The site on this DUF3173 family protein from Streptococcaceae poses a mixed chemical problem. Its largely helical surface sets charged and polar side chains among greasy ones, so a binder has to cover hydrocarbon without burying polar groups that have no partner.

Target sequence: MIILVDKNDLMQLTGYSKTQSQNLIRRAKEKLVLEGLDWYKNKAIGRVPILAVEEILGYPIRNDTIEDVEKVG

Starting nanobody (VHH): EVQLVESGGGLVQPGGSLRLSCAASGRPSNTYLMGWYRQAPGKGRELVAGISSGLGRTGYADSVKGRFTISRDNAKNTLYLQMNSLRPEDTAVYYCAFNAFNPQGKDIDFLDYWGQGTLVTVSS

Predicted structure:
Amino acid sequence: MIILVDKNDLMQLTGYSKTQSQNLIRRAKEKLVLEGLDWYKNKAIGRVPILAVEEILGYPIRNDTIEDVEKVG
Amino acid sequence: EVQLVESGGGLVQPGGSLRLSCAASGRPSNTYLMGWYRQAPGKGRELVAGISSGLGRTGYADSVKGRFTISRDNAKNTLYLQMNSLRPEDTAVYYCAFNAFNPQGKDIDFLDYWGQGTLVTVSS
């Protein structure tokens, strides 16, 4: 299953600012286009696979449990 | 401090080949992309080829697939771009870049390191 995230999801998952989260989305899209996923050239697309973001950050941010808690339980 | 120095640019006829090199004095932690960008006159800078961190996946812009090959030599901290079957539209200043993410305990920051660029001119 591919989990998609937008800037608001990233703010929630990481605690990063709106600007930093928008920058993450932009950089993830650029990386995905380089890797052959040309639909991410579309400026209107605001969601990216969470894995692409994790590859930029160098660590996981996804909680495999679907809950509103900040800690892994 | 990371410094990137490109070399290998020049004038070449269409159909010719060039090999660009990018020597790095170091490698920032958390580099997620090492790549080559180019900027043609009157146009924006575009990502041409890159190596993603982790599994080392390589990717190419559609315009260069099958003609350009990116590679790296980690022992020499050097990134290469082999450019074959060059066309006039490949004429541009080519920049080496390392894109890094600084995840320190304060506000995050992206650290983009750039070389000075090397000119490639493809002309008959």

Residues are numbered sequentially along each chain, not by an antibody scheme. Each round changes the working design, meaning the best so far, and is compared with it. However plausible they look, all structures and binding effects here are computed, not measured.

## Round 1: position 59

If we introduce leucine in place of Gly59 in CDR2, what we see is looser predicted binding. Leucine adds bulk and restricts the backbone, but neither version has a reliable placement on the target, so no contact can be blamed. Glycine stays.

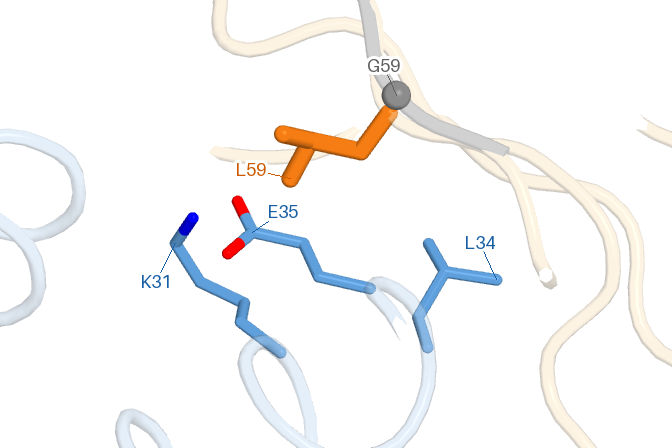
Leucine (orange) in place of Gly59 (gray), with the old binder laid onto the new pose and target Lys31, Leu34 and Glu35 in blue. Only one of the repeated predictions is pictured each time, with dashes for its possible hydrogen bonds; the text counts only contacts that most of the models share.

## Round 2: positions 32 and 112

Isoleucine in place of Tyr32 in CDR1, with tyrosine in place of Asp112 in CDR3 — predicted call: worse. One loop loses an aromatic ring and the other a negative charge. The docking remains uncertain, and the two effects cannot be separated.

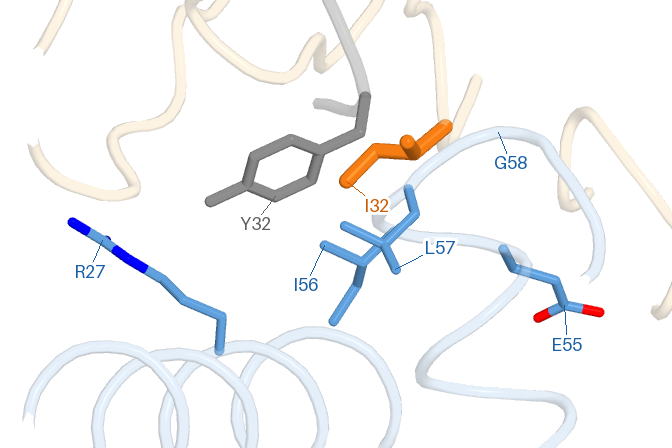
Isoleucine in place of Tyr32, with target Arg27, Glu55, Ile56 and Leu57.

## Round 3: positions 110 and 112

For the CDR3 variant with leucine in place of Phe110 and serine in place of Asp112, the computed verdict is detrimental. Again a ring and a charge go together, with no trustworthy complex to show which matters.

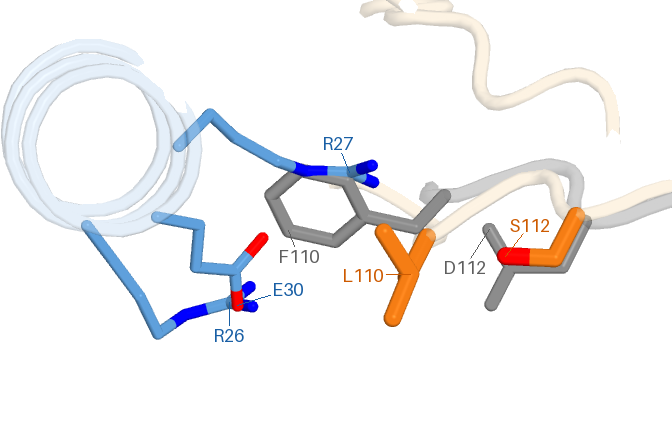
Leucine and serine in place of Phe110 and Asp112, old binder overlaid on the new pose, with target Arg26, Arg27 and Glu30.

## Round 4: position 52

Alanine in place of Ser52 in CDR2 is worth a look, because it hardly moves predicted binding. Removing a hydroxyl says little about its value while the binder has no settled orientation. Serine stays.

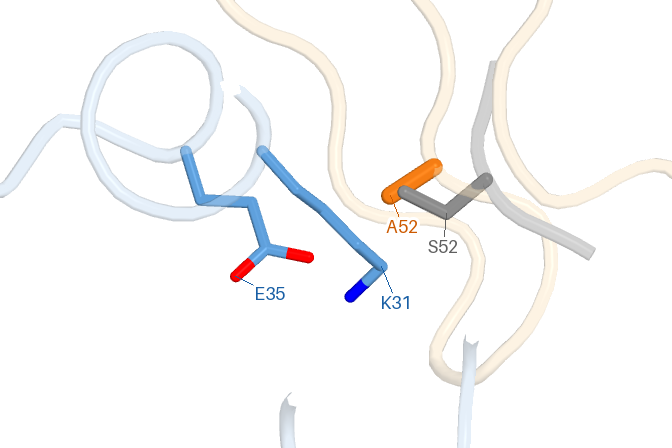
Alanine in place of Ser52, with target Lys31 and Glu35.

## Round 5: positions 32 and 52

If we introduce leucine in place of Tyr32 and glutamine in place of Ser52, we can expect looser binding. CDR1 loses its phenol side chain while CDR2 gains a longer polar one. Neither model is dependable enough to explain the loss.

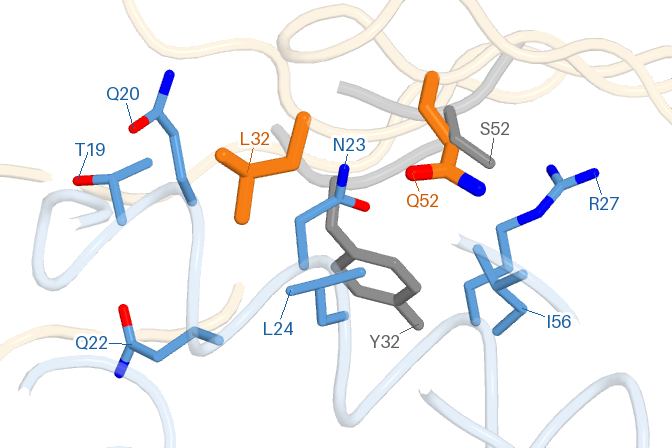
Leucine and glutamine in place of Tyr32 and Ser52, old binder overlaid on the new pose, with target Gln20, Asn23, Leu24, Arg27 and Ile56.

## Round 6: position 59

Isoleucine in place of Gly59 — predicted call: no real difference. Its isomer leucine did worse, which suggests that shape matters here as well as size. The binding geometry is still unresolved, and we keep glycine.

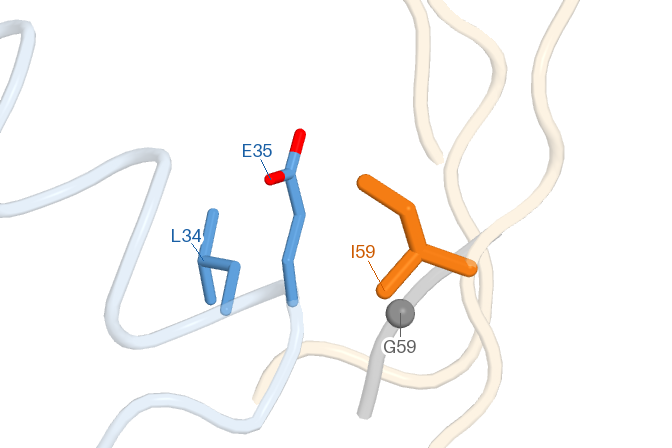
Isoleucine in place of Gly59, with target Leu34 and Glu35.

## Round 7: position 32

With serine in place of Tyr32, the modelled verdict is detrimental. Serine offers a hydroxyl without the ring, so tyrosine's reach or surface probably counts, though there are no reliable contacts to check.

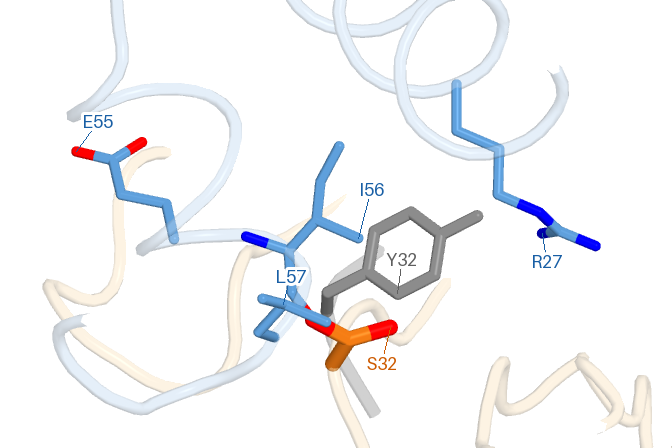
Serine in place of Tyr32, with target Arg27, Glu55, Ile56 and Leu57.

## Round 8: position 50

Aspartate in place of Gly50 deserves a look, because it impairs predicted binding. A carboxylate may be hard to accommodate at the start of CDR2, but without a credible complex that is a guess. The starting sequence remains the working design.

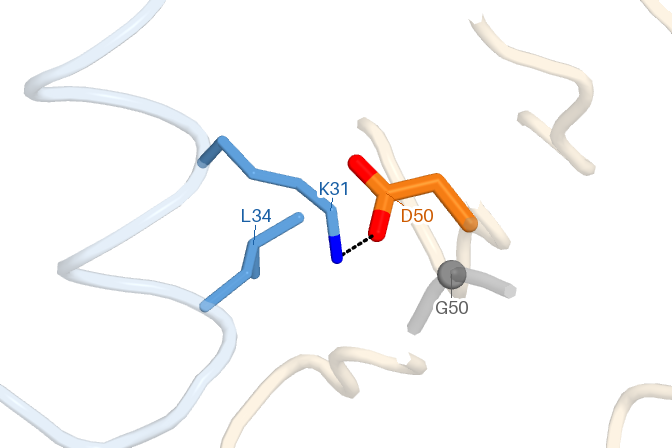
Aspartate in place of Gly50, with target Lys31 and Leu34.

## Round 9: position 33

If we introduce isoleucine in place of Leu33 in CDR1, we see tighter predicted binding. The binder now has a well-defined placement, with its Ile33 against target Lys31 and Leu34. Branching nearer the backbone may fit the surface formed by that leucine and the lysine's hydrocarbon stem. This becomes the working design.

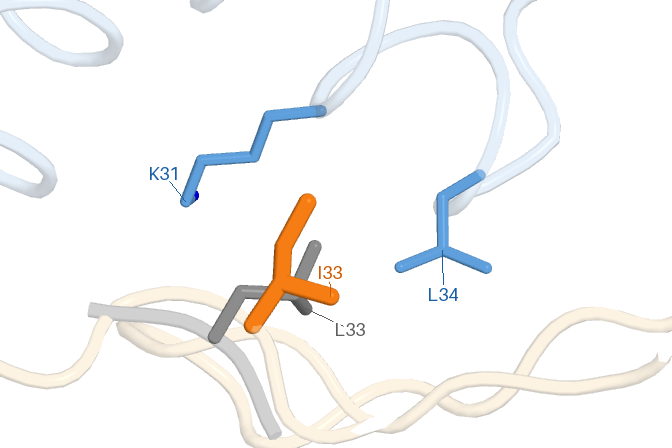
Isoleucine in place of Leu33, with target Lys31 and Leu34.

## Round 10: positions 57 and 106

Lysine in place of Arg57 in CDR2, with glycine in place of Lys106 in CDR3 — predicted call: better. Binder Lys57 rests against target Glu35 as arginine did, keeping a positive charge beside the acid. Binder Lys106 only grazed target Tyr16, and glycine makes no lasting contact. Glycine might let the loop settle more easily, but either change could be responsible. Both carry forward.

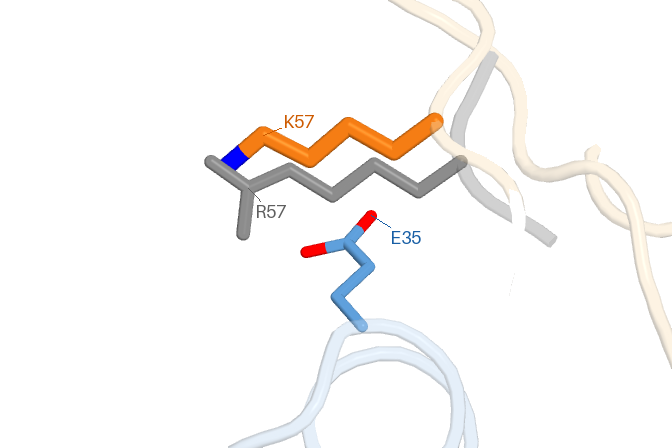
Lysine in place of Arg57, with target Glu35.

## Round 11: position 110

For tyrosine in place of Phe110, the computed verdict is detrimental. Phenylalanine lies across target Asn23, Leu24 and Arg27, whereas tyrosine keeps only the arginine. Binder Ser53 also loses its hydrogen bond to the backbone of target Glu55. The added hydroxyl may fit poorly and nudge the binder aside. Phenylalanine stays.

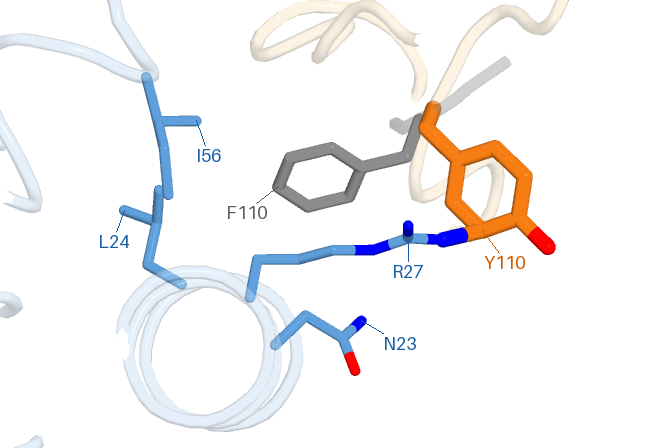
Tyrosine in place of Phe110, with target Asn23, Leu24, Arg27 and Ile56.

## Round 12: positions 32 and 52

Valine in place of Tyr32, with threonine in place of Ser52, is worth a look, because it severely impairs predicted binding. Binder Tyr32 was hydrogen bonding to target Arg27 and leaning on Ile56. Binder Ser52 sat against target Lys31 and Glu35, hydrogen bonding to the latter. The variant no longer docks convincingly. Valine lacks the hydroxyl and threonine may crowd its neighbours, but their shares are unknown.

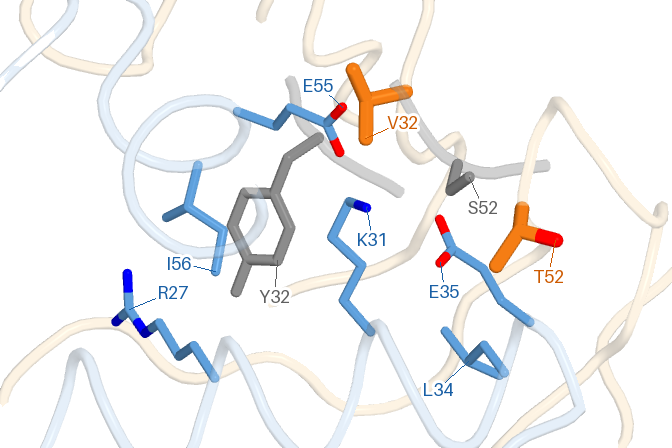
Valine and threonine in place of Tyr32 and Ser52, with target Arg27, Lys31, Glu35 and Ile56.

## Round 13: position 32

If we introduce aspartate in place of Tyr32, we can expect far looser binding. The defined placement disappears with this change alone. An acid might seem a natural partner for target Arg27, but aspartate is probably too short and offers little to the hydrophobic target Ile56. Tyrosine stays.

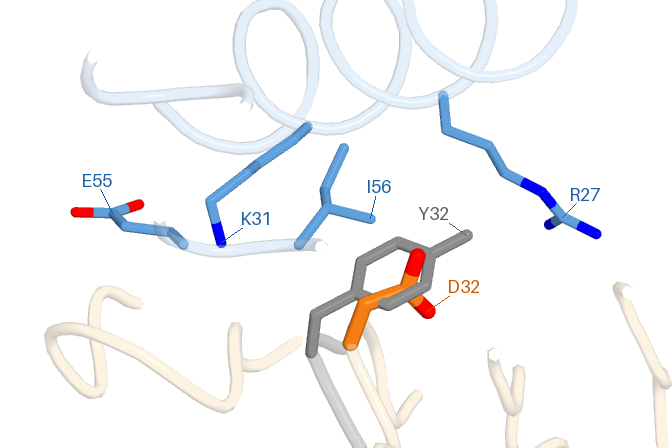
Aspartate in place of Tyr32, with target Arg27, Lys31, Glu55 and Ile56.

## Round 14: position 53

Tyrosine in place of Ser53 in CDR2 — predicted call: worse. Serine hydrogen bonds to the backbone of target Glu55, while the tyrosine variant cannot be placed reliably. Such a close approach probably leaves no room for a ring, and we keep serine.

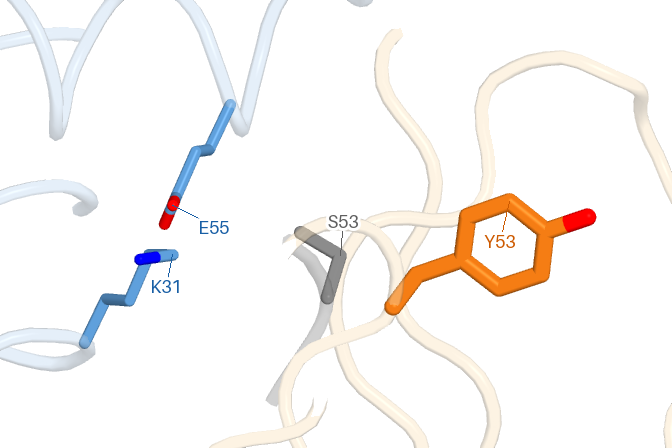
Tyrosine in place of Ser53, with target Lys31 and Glu55.

## Round 15: positions 102 and 108

For arginine in place of Asn102 and leucine in place of Ile108, both in CDR3, the modelled verdict is beneficial. Binder position 102 has no persistent contact either way. Leucine still meets target Tyr16 and Gln20, though isoleucine's backbone hydrogen bond to that glutamine is gone.

Meanwhile, binder Asp107 gains packing against target Tyr16 and hydrogen bonds to the backbone and side chain of target Ser17, suggesting a useful loop adjustment. Both changes enter the working design.

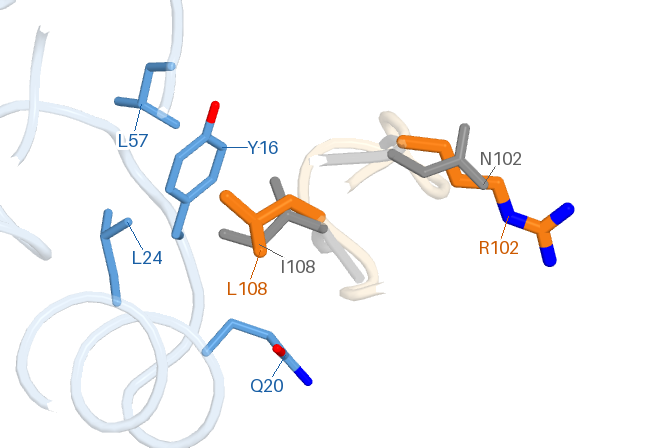
Arginine and leucine in place of Asn102 and Ile108, with target Tyr16, Gln20, Leu24 and Leu57.

## Round 16: position 108

Isoleucine in place of Leu108 merits a look, because it improves predicted binding. Both isomers touch target Tyr16 and Gln20, so the contacts don't explain the preference. We keep this reversal, leaving binder Arg102 as the only difference from the round 10 design. The arginine therefore appears to drive the previous gain, presumably indirectly.

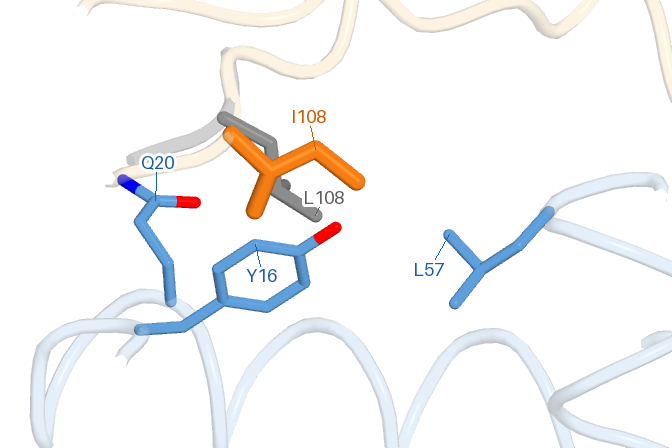
Isoleucine in place of Leu108, with target Tyr16, Gln20 and Leu57.

## Round 17: positions 29 and 111

If we introduce tyrosine in place of Ser29 in CDR1 and isoleucine in place of Leu111 in CDR3, we see much looser predicted binding. Neither position consistently touches the target before or after, yet binder Asp107 loses its packing against target Tyr16. Altered loop shape is a possible cause. Neither change is kept.

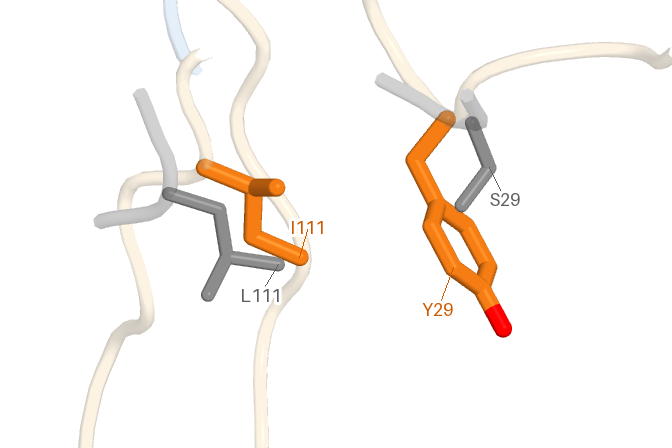
Tyrosine and isoleucine in place of Ser29 and Leu111, with no target residue near enough to draw.

## Round 18: positions 29 and 99

Tyrosine in place of Ser29, with aspartate in place of Asn99 in CDR3 — predicted call: far worse. Asparagine brushed target Arg27, and aspartate holds no contact despite its complementary charge. Binder Ser53 loses its backbone hydrogen bond to target Lys31, and binder Asp107 loses its hold on target Tyr16 and the Ser17 backbone. Binder Tyr29, shared with round 17, is a suspect but is never tested alone. We discard both changes.

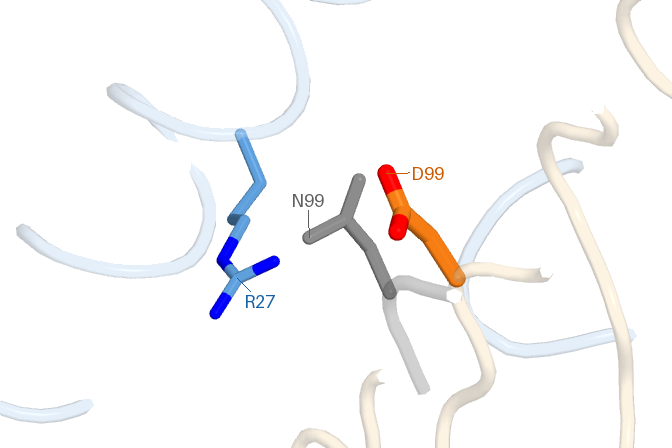
Aspartate in place of Asn99, with target Arg27.

## Round 19: positions 53 and 101

With threonine in place of Ser53 in CDR2 and valine in place of Phe101 in CDR3, the computed verdict is inconsequential. Threonine drops serine's hydrogen bonds to target Lys31 and Glu55, while valine retains the packing against target Ile56 and Leu57. Binder Ile108 gains a backbone hydrogen bond to target Gln20 and contact with Leu24 and Leu57, which may compensate. The working design stands.

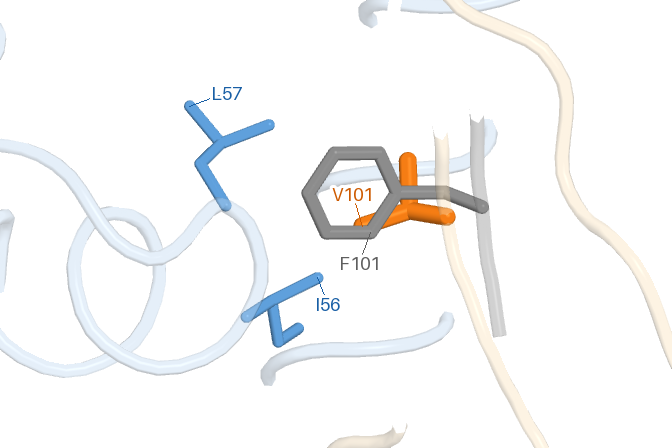
Valine in place of Phe101, with target Ile56 and Leu57.

## What this target wants

The best design is the one from round 16, carrying Ile33, Lys57, Arg102 and Gly106. It is predicted to bind far better than the start, with a confidently modelled interface.

Final sequence: EVQLVESGGGLVQPGGSLRLSCAASGRPSNTYIMGWYRQAPGKGRELVAGISSGLGKTGYADSVKGRFTISRDNAKNTLYLQMNSLRPEDTAVYYCAFNAFRPQGGDIDFLDYWGQGTLVTVSS

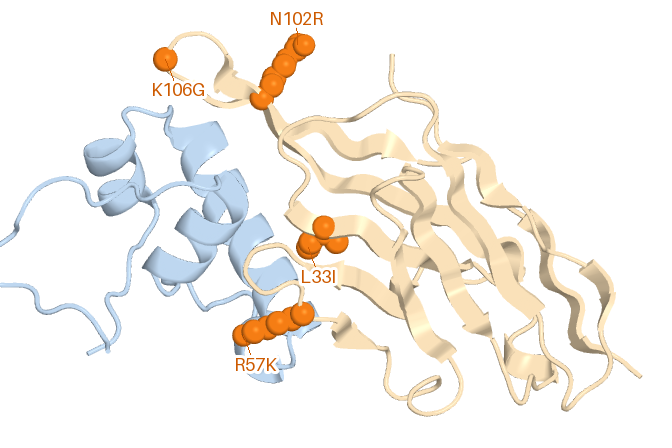
The whole final complex, with the target pale blue, the binder pale orange and side chains that differ from the start as orange spheres.

The predictions favor surrounding target Arg27 with a hydrogen-bonding aromatic at binder Tyr32, a plain ring at Phe110 and a salt-bridging acid at Asp112. Further along that helix, they favor binder Ile33 against target Lys31 and Leu34, and small hydrogen-bonding side chains at binder Ser52 and Ser53. Binder Lys57 supplies a positive charge beside target Glu35.

In CDR3, binder Asp107 offers hydrogen bond acceptors to target Ser17, and isoleucine is preferred to leucine at 108. Binder position 101 covers target Ile56 and Leu57 with a hydrophobic side chain, which may not need to be aromatic. Binder Arg102 seems to help without steady contact.

The predictions argue against replacing the binder's Tyr32, adding a hydroxyl at 110 or a large ring at 53, and, with less structural support, against aspartate at 50 or leucine at 59. Loop changes away from the interface also need care, since both variants with tyrosine at 29 are expected to bind much more weakly.